# Side-chain preferences of a minibinder against ribosomal protein uL22

The target is the bacterial large ribosomal subunit protein uL22.

Target sequence: MQATAKQTDIKMTPRKLRRVINEVRGKAAADAMRMLKFMPYFAARVVEHNLTAAIANAAQKFGGRAEELKITEIFADESVTLKRARPRAQGRMYKRFKRTSHLTIKLTKN

Starting minibinder sequence: SERRARRLRRELDRMEAEVTRKLDELEEEAEREARRRGGGEDEDEYVEYPDSTEREIDEYWDRPFDEMLEMIKEFLAEQ

Structure prediction before any mutation:
Amino acid sequence: MQATAKQTDIKMTPRKLRRVINEVRGKAAADAMRMLKFMPYFAARVVEHNLTAAIANAAQKFGGRAEELKITEIFADESVTLKRARPRAQGRMYKRFKRTSHLTIKLTKN
Amino acid sequence: SERRARRLRRELDRMEAEVTRKLDELEEEAEREARRRGGGEDEDEYVEYPDSTEREIDEYWDRPFDEMLEMIKEFLAEQ
Repeated sequence: MQATAKQTDIKMTPRKLRRVINEVRGKAAADAMRMLKFMPYFAARVVEHNLTAAIANAAQKFGGRAEELKITEIFADESVTLKRARPRAQGRMYKRFKRTSHLTIKLTKN
Repeated sequence: SERRARRLRRELDRMEAEVTRKLDELEEEAEREARRRGGGEDEDEYVEYPDSTEREIDEYWDRPFDEMLEMIKEFLAEQ
């Protein structure tokens, strides 16, 4: 039994997300939430938000509770958000990049 | 305890704010340096700085991150 949550276009590099991700991978969702609550980093708020959604999805899909759910997959992918500073040359605007991320969390009940 | 949790959160918030301020300063300096080297005069254009500079900024973040994480782990282990 598995539930998933995804978030796209996170204004943060995958490296910063992965520092938080690596601390919660493989934990019970309840334990991960307890740790994330104390982390003062914005990356932790992002992971916490997505984990909350995944827990809610599990509860809706098969009645899973955070104590019963394990984080079996969690990963960040790099993406690119183009920033438009001036409306003059579209080609030049598309050369201006801001690194962004996608976050995926999968919870499993055994 | 509630009192110890509040003290921990205050200290963590202080440490994070300092790290964020320092990272912002490092990133601003790196951007100015990249514009000087690349000849980029347009303030509206984002510039990327060298991989070595990006690594230095990332490495600055690592130590404070580890320190705060250990404080959290120690607190939770005592609960």

All structures here are computed, and each change in binding reflects how a model judges that variant's predicted interface, not a measurement.

## The second helix and the target's F38–Y41 segment

The first round combines D44Y and I72W, which are predicted to destabilize the complex strongly. No reliable binding pose emerges. In the starting design, the binder's D44 lies in a loop without lasting target contacts, while I72, on the second helix, rests against the target's F38 and M39. Tryptophan may be too bulky for that hydrophobic site, although the loop edit could also contribute. The starting sequence remains the working design.

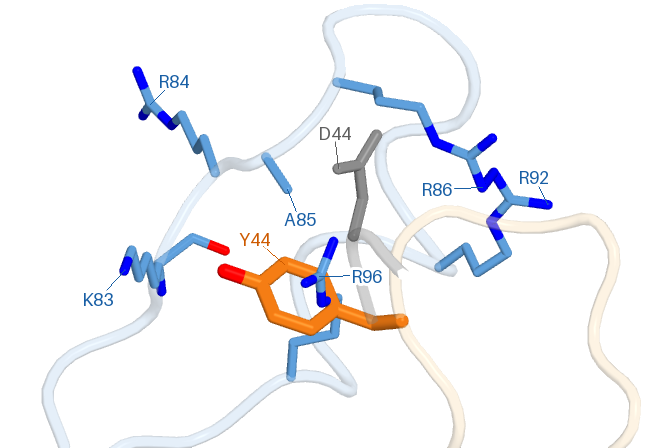
D44Y laid onto the earlier pose near the target's K83 to R86, R92 and R96, with the old side chain gray, the new one orange and target residues blue. In every panel, a dashed line is a polar contact in that particular model; the description keeps to bonds found in a majority of the models.

Round 2 brings E27D, F65A and I72V, and the predicted complex is again far less stable, with its geometry uncertain. The binder's E27, on the first helix, has no regular partner. Its F65, on the second, lies against the target's R19, V20 and Y41 and forms a backbone hydrogen bond to Y41. Alanine removes the whole ring and valine trims position 72 by a carbon, so lost hydrophobic packing is a plausible cause. All three edits are dropped.

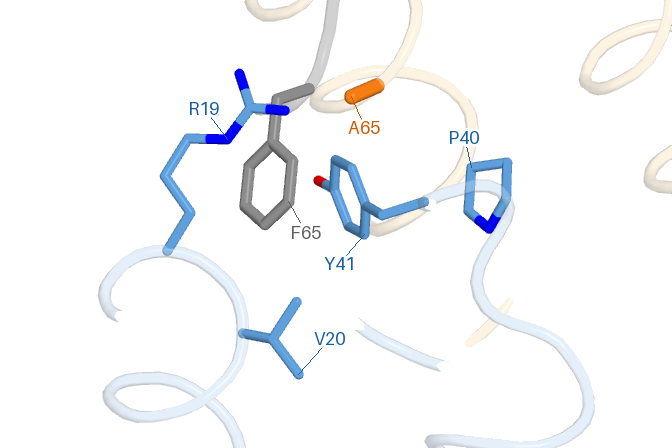
F65A beside the target's R19, V20, P40 and Y41.

I72K, tested alone in round 3, is predicted to destabilize the complex severely. The model cannot place the binder with confidence. Lysine puts a charged amine where isoleucine meets the target's F38 and M39, and neither can offer a counter-charge. Position 72 therefore appears to need a nonpolar side chain, and isoleucine stays.

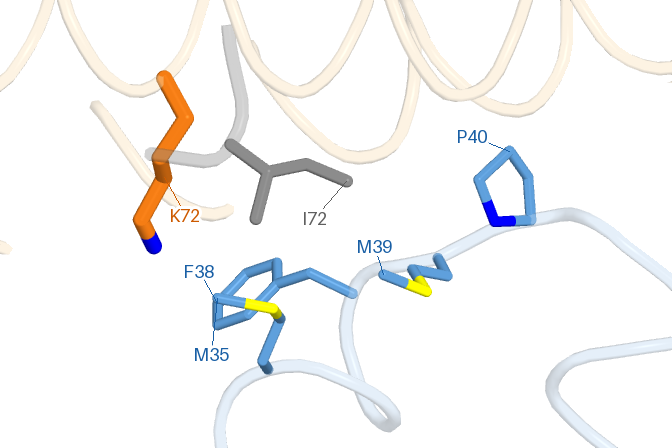
I72K laid onto the earlier pose among the target's M35, F38, M39 and P40.

In round 4, L12R, F65I and F75Y together are predicted to destabilize the complex. The binder docks in a shifted position. On its first helix, L12 touches the target's F38 and P40; arginine keeps both, adds M39 and hydrogen-bonds to the K37 backbone, but brings its positive charge close to the target's R45. The binder's I65 retains the target's R19 and Y41 and gains P40, while losing V20 and the backbone hydrogen bond. Its Y75 meets the target's F38 much as phenylalanine does.

Elsewhere, the binder's I72 reaches the target's M35, but its M68 leaves the target's Y41 and its K73 loses a salt bridge to the target's E23. Charge repulsion and these losses may outweigh the new contacts. The working design is unchanged.

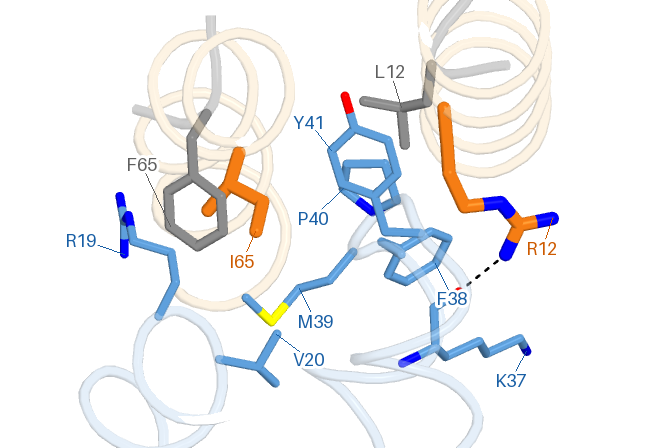
F65I and L12R with the target's R19, V20 and K37 to Y41.

## The second helix from the target's R15 to M39

Round 5 pairs D58Y with D66Y, and the model predicts a large loss of stability. It finds no dependable pose. Both aspartates face a basic stretch of target helix: the binder's D58 lies against the target's R15, and its D66 forms a salt bridge with the target's R19. Two tyrosines remove negative charge and add bulk, either of which could spoil the fit. Neither is kept.

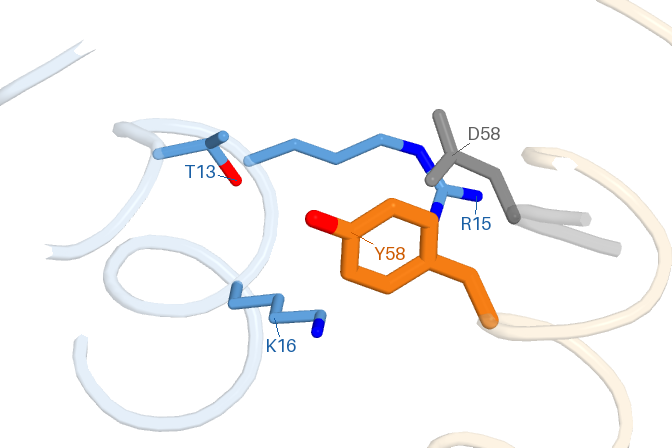
D58Y laid onto the earlier pose near the target's T13, R15 and K16.

M68Y, L69F and I72D follow in round 6 and are predicted to destabilize the complex heavily. The binding mode is unresolved. In the working design, M68 touches the target's Y41, L69 the target's E23, and I72 the target's F38 and M39. Burying a carboxylate at position 72 would be costly, as lysine there appears to be, though the two new rings might also crowd the interface. The set is discarded.

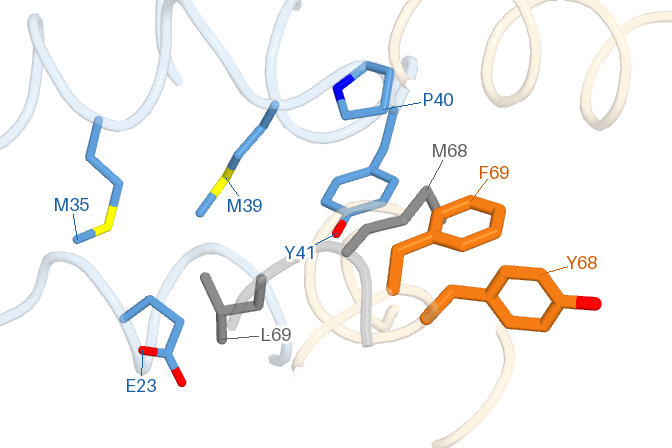
M68Y and L69F laid onto the earlier pose near the target's E23, M35, M39, P40 and Y41.

Round 7 makes the single edit W61Y, which is predicted to destabilize the complex. The binder's W61 lies along the target's K16 and R19, whose long, positively charged side chains suit a broad aromatic face. Tyrosine offers a smaller one and may cover them less well, but the variant's pose is too uncertain to show this. Tryptophan is retained.

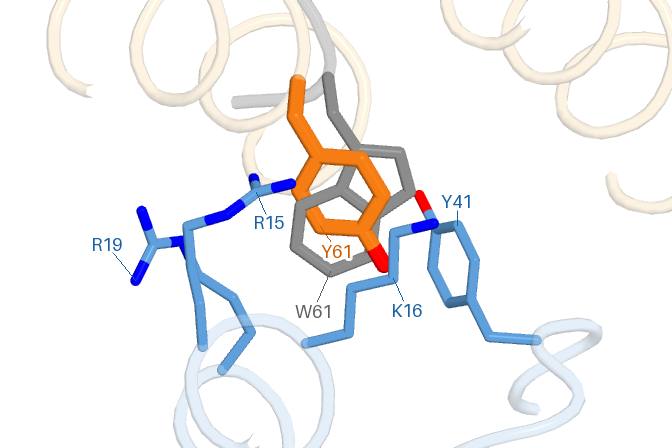
W61Y with the target's R15, K16, R19 and Y41.

With F65I and I72Y in round 8, the predicted stability of the complex falls sharply. No trustworthy pose remains. Isoleucine removes the ring that spans the target's R19, V20 and Y41, while tyrosine brings a larger, partly polar group to the target's F38 and M39. Since the round 4 variant still docks with F65I, suspicion leans toward position 72, though the accompanying edits differ. Both edits are set aside.

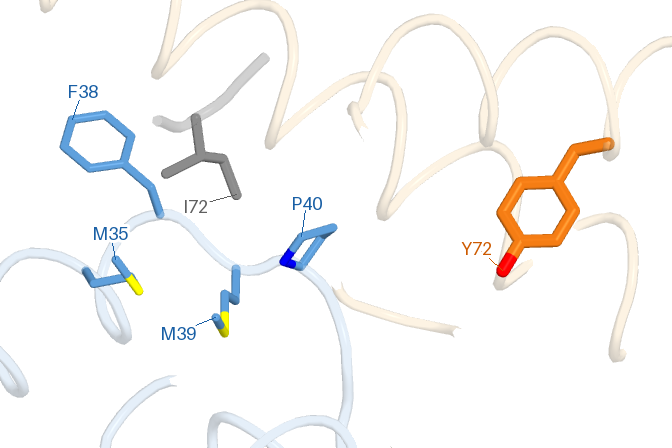
I72Y laid onto the earlier pose among the target's M35, F38, M39 and P40.

Round 9 combines Y46P and L69I, which are predicted to stabilize the complex. In the binder's loop, proline gives up the contact that Y46 makes with the target's R96. On the second helix, I69 keeps the contact with the target's E23 and also reaches M39. The pose shifts, bringing the binder's E16 against the target's Y41 and breaking the backbone hydrogen bond from the binder's F65 to that tyrosine.

Isoleucine branches closer to the backbone than leucine and may fit better beside the methionine, but the proline could also help by restricting the loop. Both edits enter the working design.

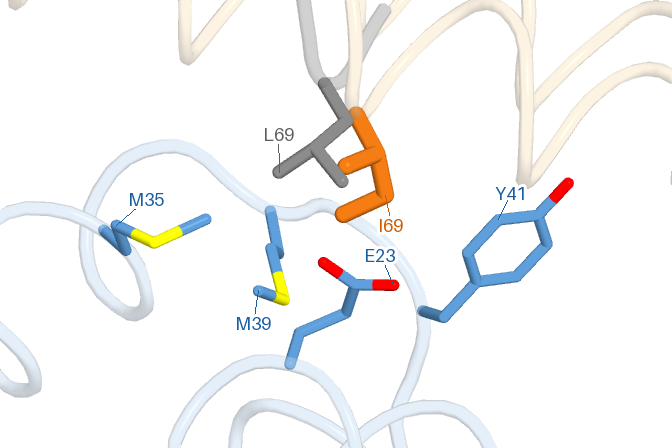
L69I with the target's E23, M35, M39 and Y41.

W61Y returns in round 10, now on the new working design, and is again predicted to destabilize the complex. This time the contacts can be compared. The binder's W61 touches the target's K16, R19 and Y41, whereas tyrosine keeps K16 and Y41 but loses R19. The reach of the larger ring is a likely explanation for both results, and W61 stays.

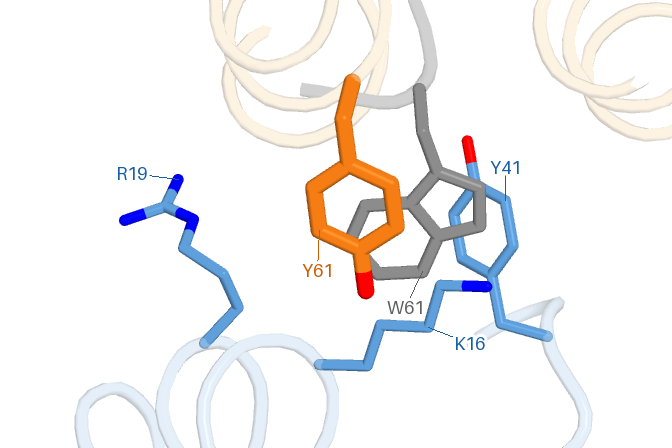
W61Y beside the target's K16, R19 and Y41.

## The loop and the contacts around the target's R15, R19 and Y41

In round 11, L8I and E45I are predicted to destabilize the complex strongly. The binder has no well-defined placement. Its L8, on the first helix, rests on the target's F38, while E45 in the loop has no persistent contact at this stage. Isoleucine at position 8 may meet the ring less well or disturb the helix, and the loop edit removes an acid from a binder facing a basic target. The effects cannot be separated, and neither edit is adopted.

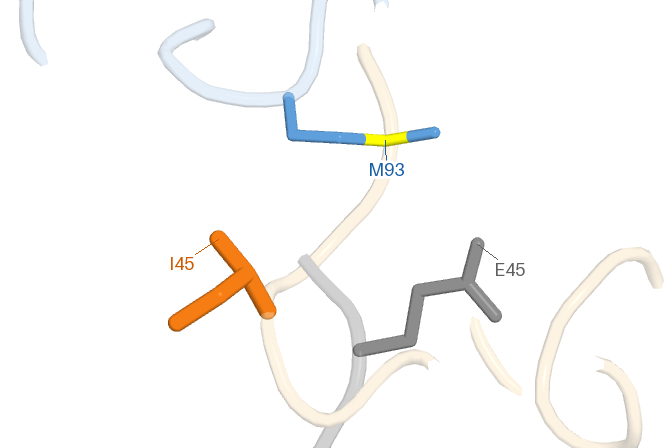
E45I laid onto the earlier pose near the target's M93.

R21A, D58N and P64N make up round 12 and are predicted to stabilize the complex. On the binder's first helix, position 21 has no steady partner before or after. Position 64 only grazes the target's Y41 in either form. The binder's D58 by now forms a salt bridge with the target's R15; asparagine gives this up but still lies against the arginine.

The contacts do not explain the gain. Replacing a proline within the second helix may steady it, and alanine favors helices, but no edit is tested alone. All three are carried forward.

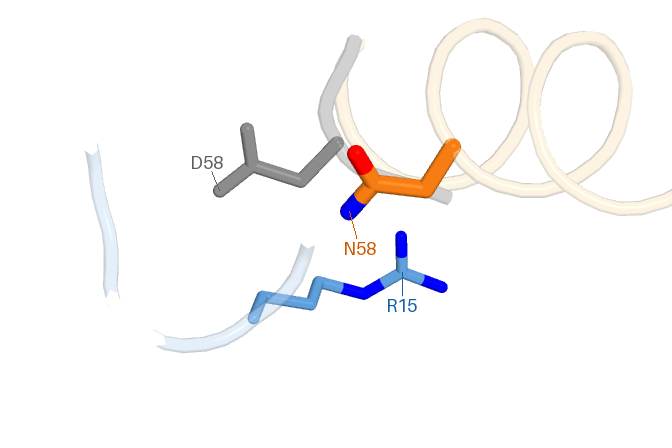
D58N beside the target's R15.

Round 13 introduces P46R and D62N, and the complex is predicted to lose stability. The loop edit trades a glancing contact with the target's Y94 for one with its F97. The binder's D62 forms salt bridges with the target's R15 and R19, and asparagine reduces these to a hydrogen bond with R19. With position 58 already neutral, the charge at 62 probably matters, although the added arginine may also suit this basic target poorly. The working design keeps P46 and D62.

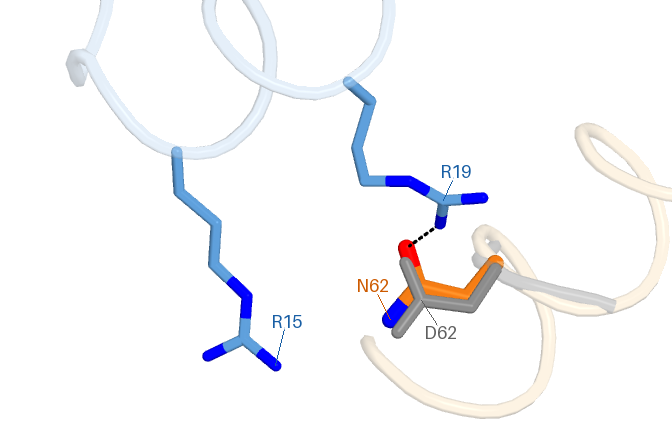
D62N with the target's R15 and R19.

T20E, in round 14, leaves the predicted stability essentially unchanged. Threonine at this first-helix position has no lasting target contact, and the longer glutamate only brushes the target's Y41. The site seems too peripheral for the new charge to matter, and the edit is not kept.

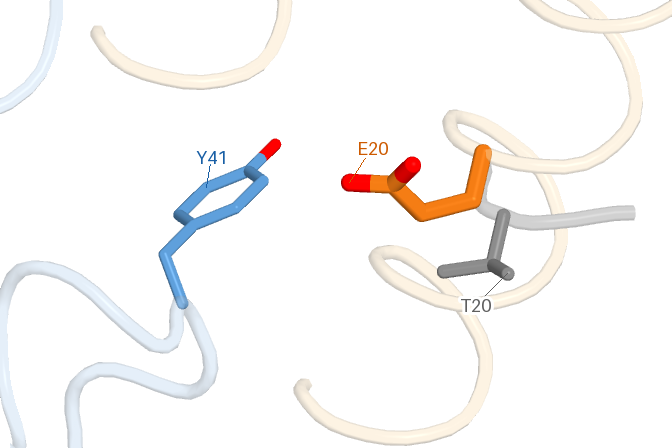
T20E near the target's Y41.

Round 15 tests F65E alone, which is predicted to destabilize the complex greatly. The model settles on no clear pose. In the working design, the binder's F65 lies against the target's R19, V20, E23 and Y41. Glutamate could in principle pair with that arginine, but it removes the nonpolar ring and puts a negative charge near the target's E23. Together with the alanine and isoleucine variants, this suggests a need for a broad hydrophobic surface, and F65 is retained.

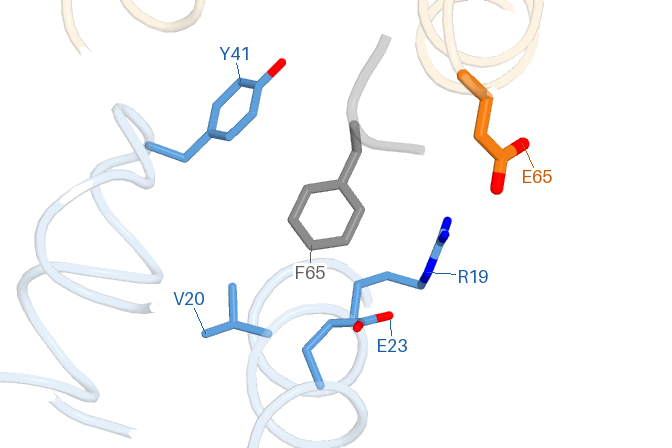
F65E laid onto the earlier pose among the target's R19, V20, E23 and Y41.

## The first helix and the target's F38 and P40

D13N, the edit of round 16, is predicted neither to stabilize nor to destabilize the complex appreciably. Aspartate and asparagine both just skim the target's P40. The binder's charge here has no evident partner, which may be why removing it costs so little. D13 stays in the working design.

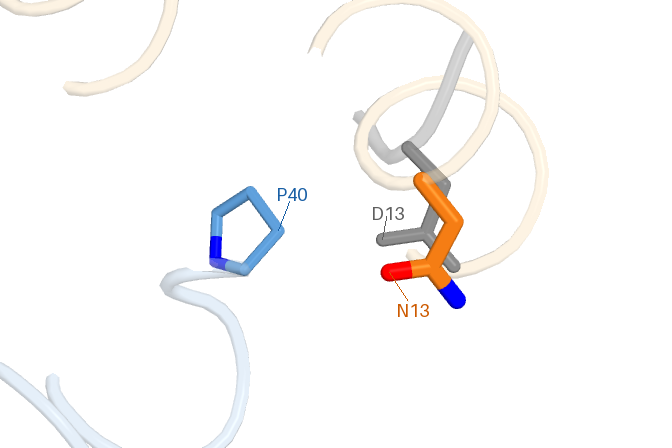
D13N near the target's P40.

For A5L with E45S in round 17, the prediction is a much less stable complex. Leucine, like alanine, touches the target's F38, and the binder's R9 gains a hydrogen bond to that residue's backbone. However, the binder's L12 comes away from the target's P40, and its L76 from the target's M35. Serine also loses a salt bridge that the binder's E45 makes with the target's R92 in the working design. The larger residue at position 5 may displace its neighbors, the lost charge may loosen the loop's hold, or both. The pair is rejected.

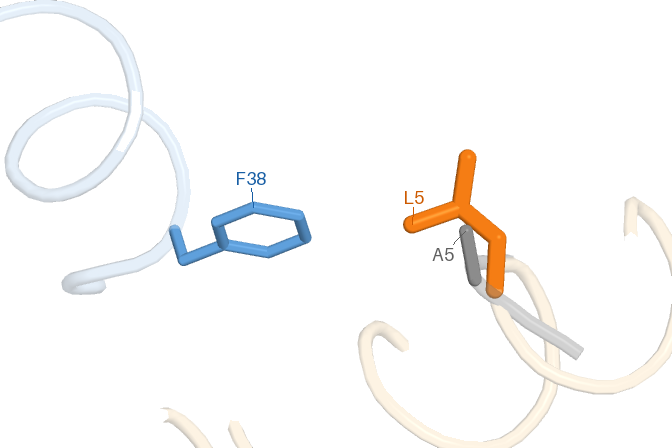
A5L at the target's F38, with the old binder laid onto the new pose.

Round 18 makes the edit L8F, which is predicted to stabilize the complex. The binder's residue 8 meets the target's F38 before and after, but now sets one aromatic ring against another. The binder's L76 also regains contact with that target phenylalanine, while its M68 leaves the target's Y41. Fuller enclosure of the target's F38 is a reasonable explanation, and since the edit stands alone, the gain belongs to it. F8 joins the working design.

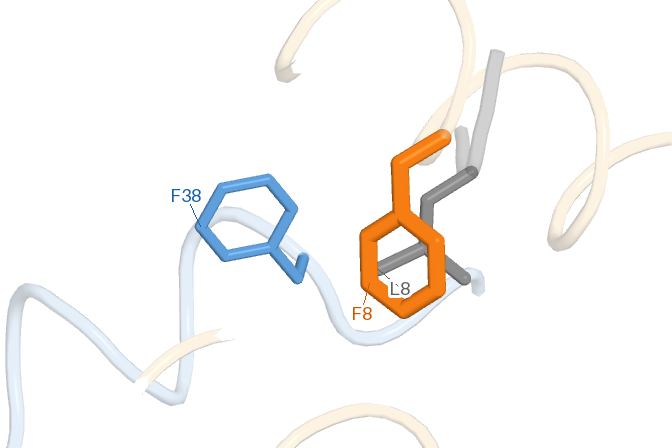
L8F beside the target's F38.

In round 19, D13E has no clear effect on the predicted stability of the complex. The longer acid still only skims the target's P40. The binder's M68 returns to the target's Y41, while its R9 loses a hydrogen bond to the target's K37 backbone but also moves away from the like-charged R45 of the target. These changes may offset one another. As with asparagine, position 13 seems tolerant, and the edit is not taken up.

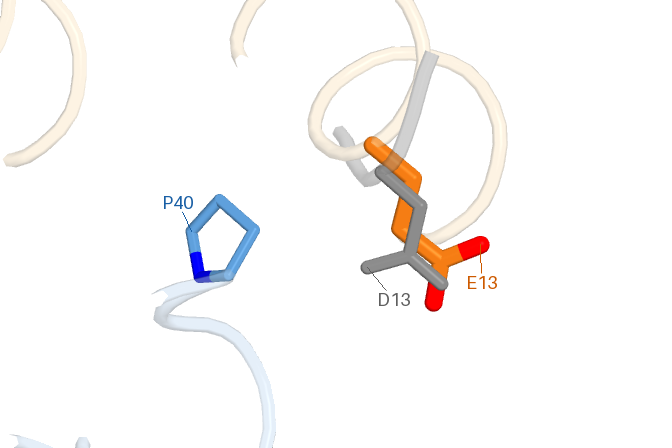
D13E near the target's P40.

## The interface as a whole

The best design is the working design from round 18, carrying L8F, R21A, Y46P, D58N, P64N and L69I. It is predicted to form a far more stable complex than the starting sequence, with a confidently modelled interface.

Final sequence: SERRARRFRRELDRMEAEVTAKLDELEEEAEREARRRGGGEDEDEPVEYPDSTEREINEYWDRNFDEMIEMIKEFLAEQ

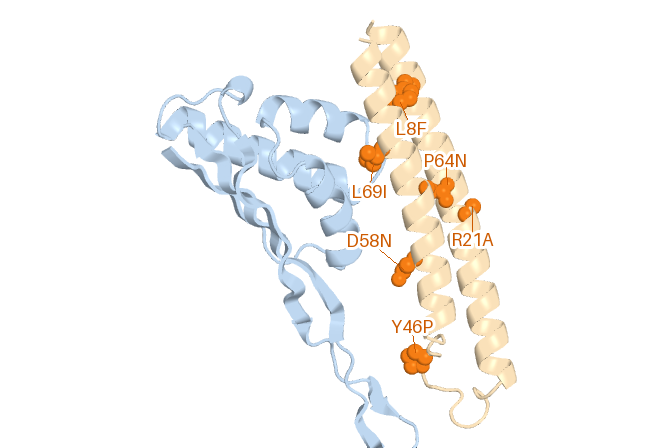
The whole final complex, with the target pale blue, the binder pale orange and the side chains that differ from the start as orange spheres.

The predictions favor a binder that surrounds the target's F38 with nonpolar side chains from both helices. The binder's A5, F8, L12, I72, F75 and L76 all contribute, with R9 lying alongside and hydrogen-bonding to the target's K37 backbone. Phenylalanine is preferred to leucine at position 8. Isoleucine is the safest choice at 72, where lysine alone is very damaging and smaller, aromatic and acidic replacements all occur in strongly destabilized variants. The binder's I69 extends this patch to the target's M39.

Around the target's K16, R19, V20 and Y41, the predictions favor large aromatics: tryptophan at binder position 61 and phenylalanine at 65. Charge pairs flank them, with the binder's D62 engaging the target's R15 and R19, its D66 the target's R19, and its K73 the target's E23. Binder position 58 can be neutral, while positions 13 and 20 tolerate the polar changes tried. An acid at binder position 45 may be worth keeping, although its partner varies, being the target's R88 in the final model.

The clearest things to avoid are charge at binder positions 65 and 72 and a smaller ring at 61. On the weaker evidence of combined edits, the predictions also disfavor extra bulk at 5, arginine at 12 and loss of the acids that pair with the target's R19.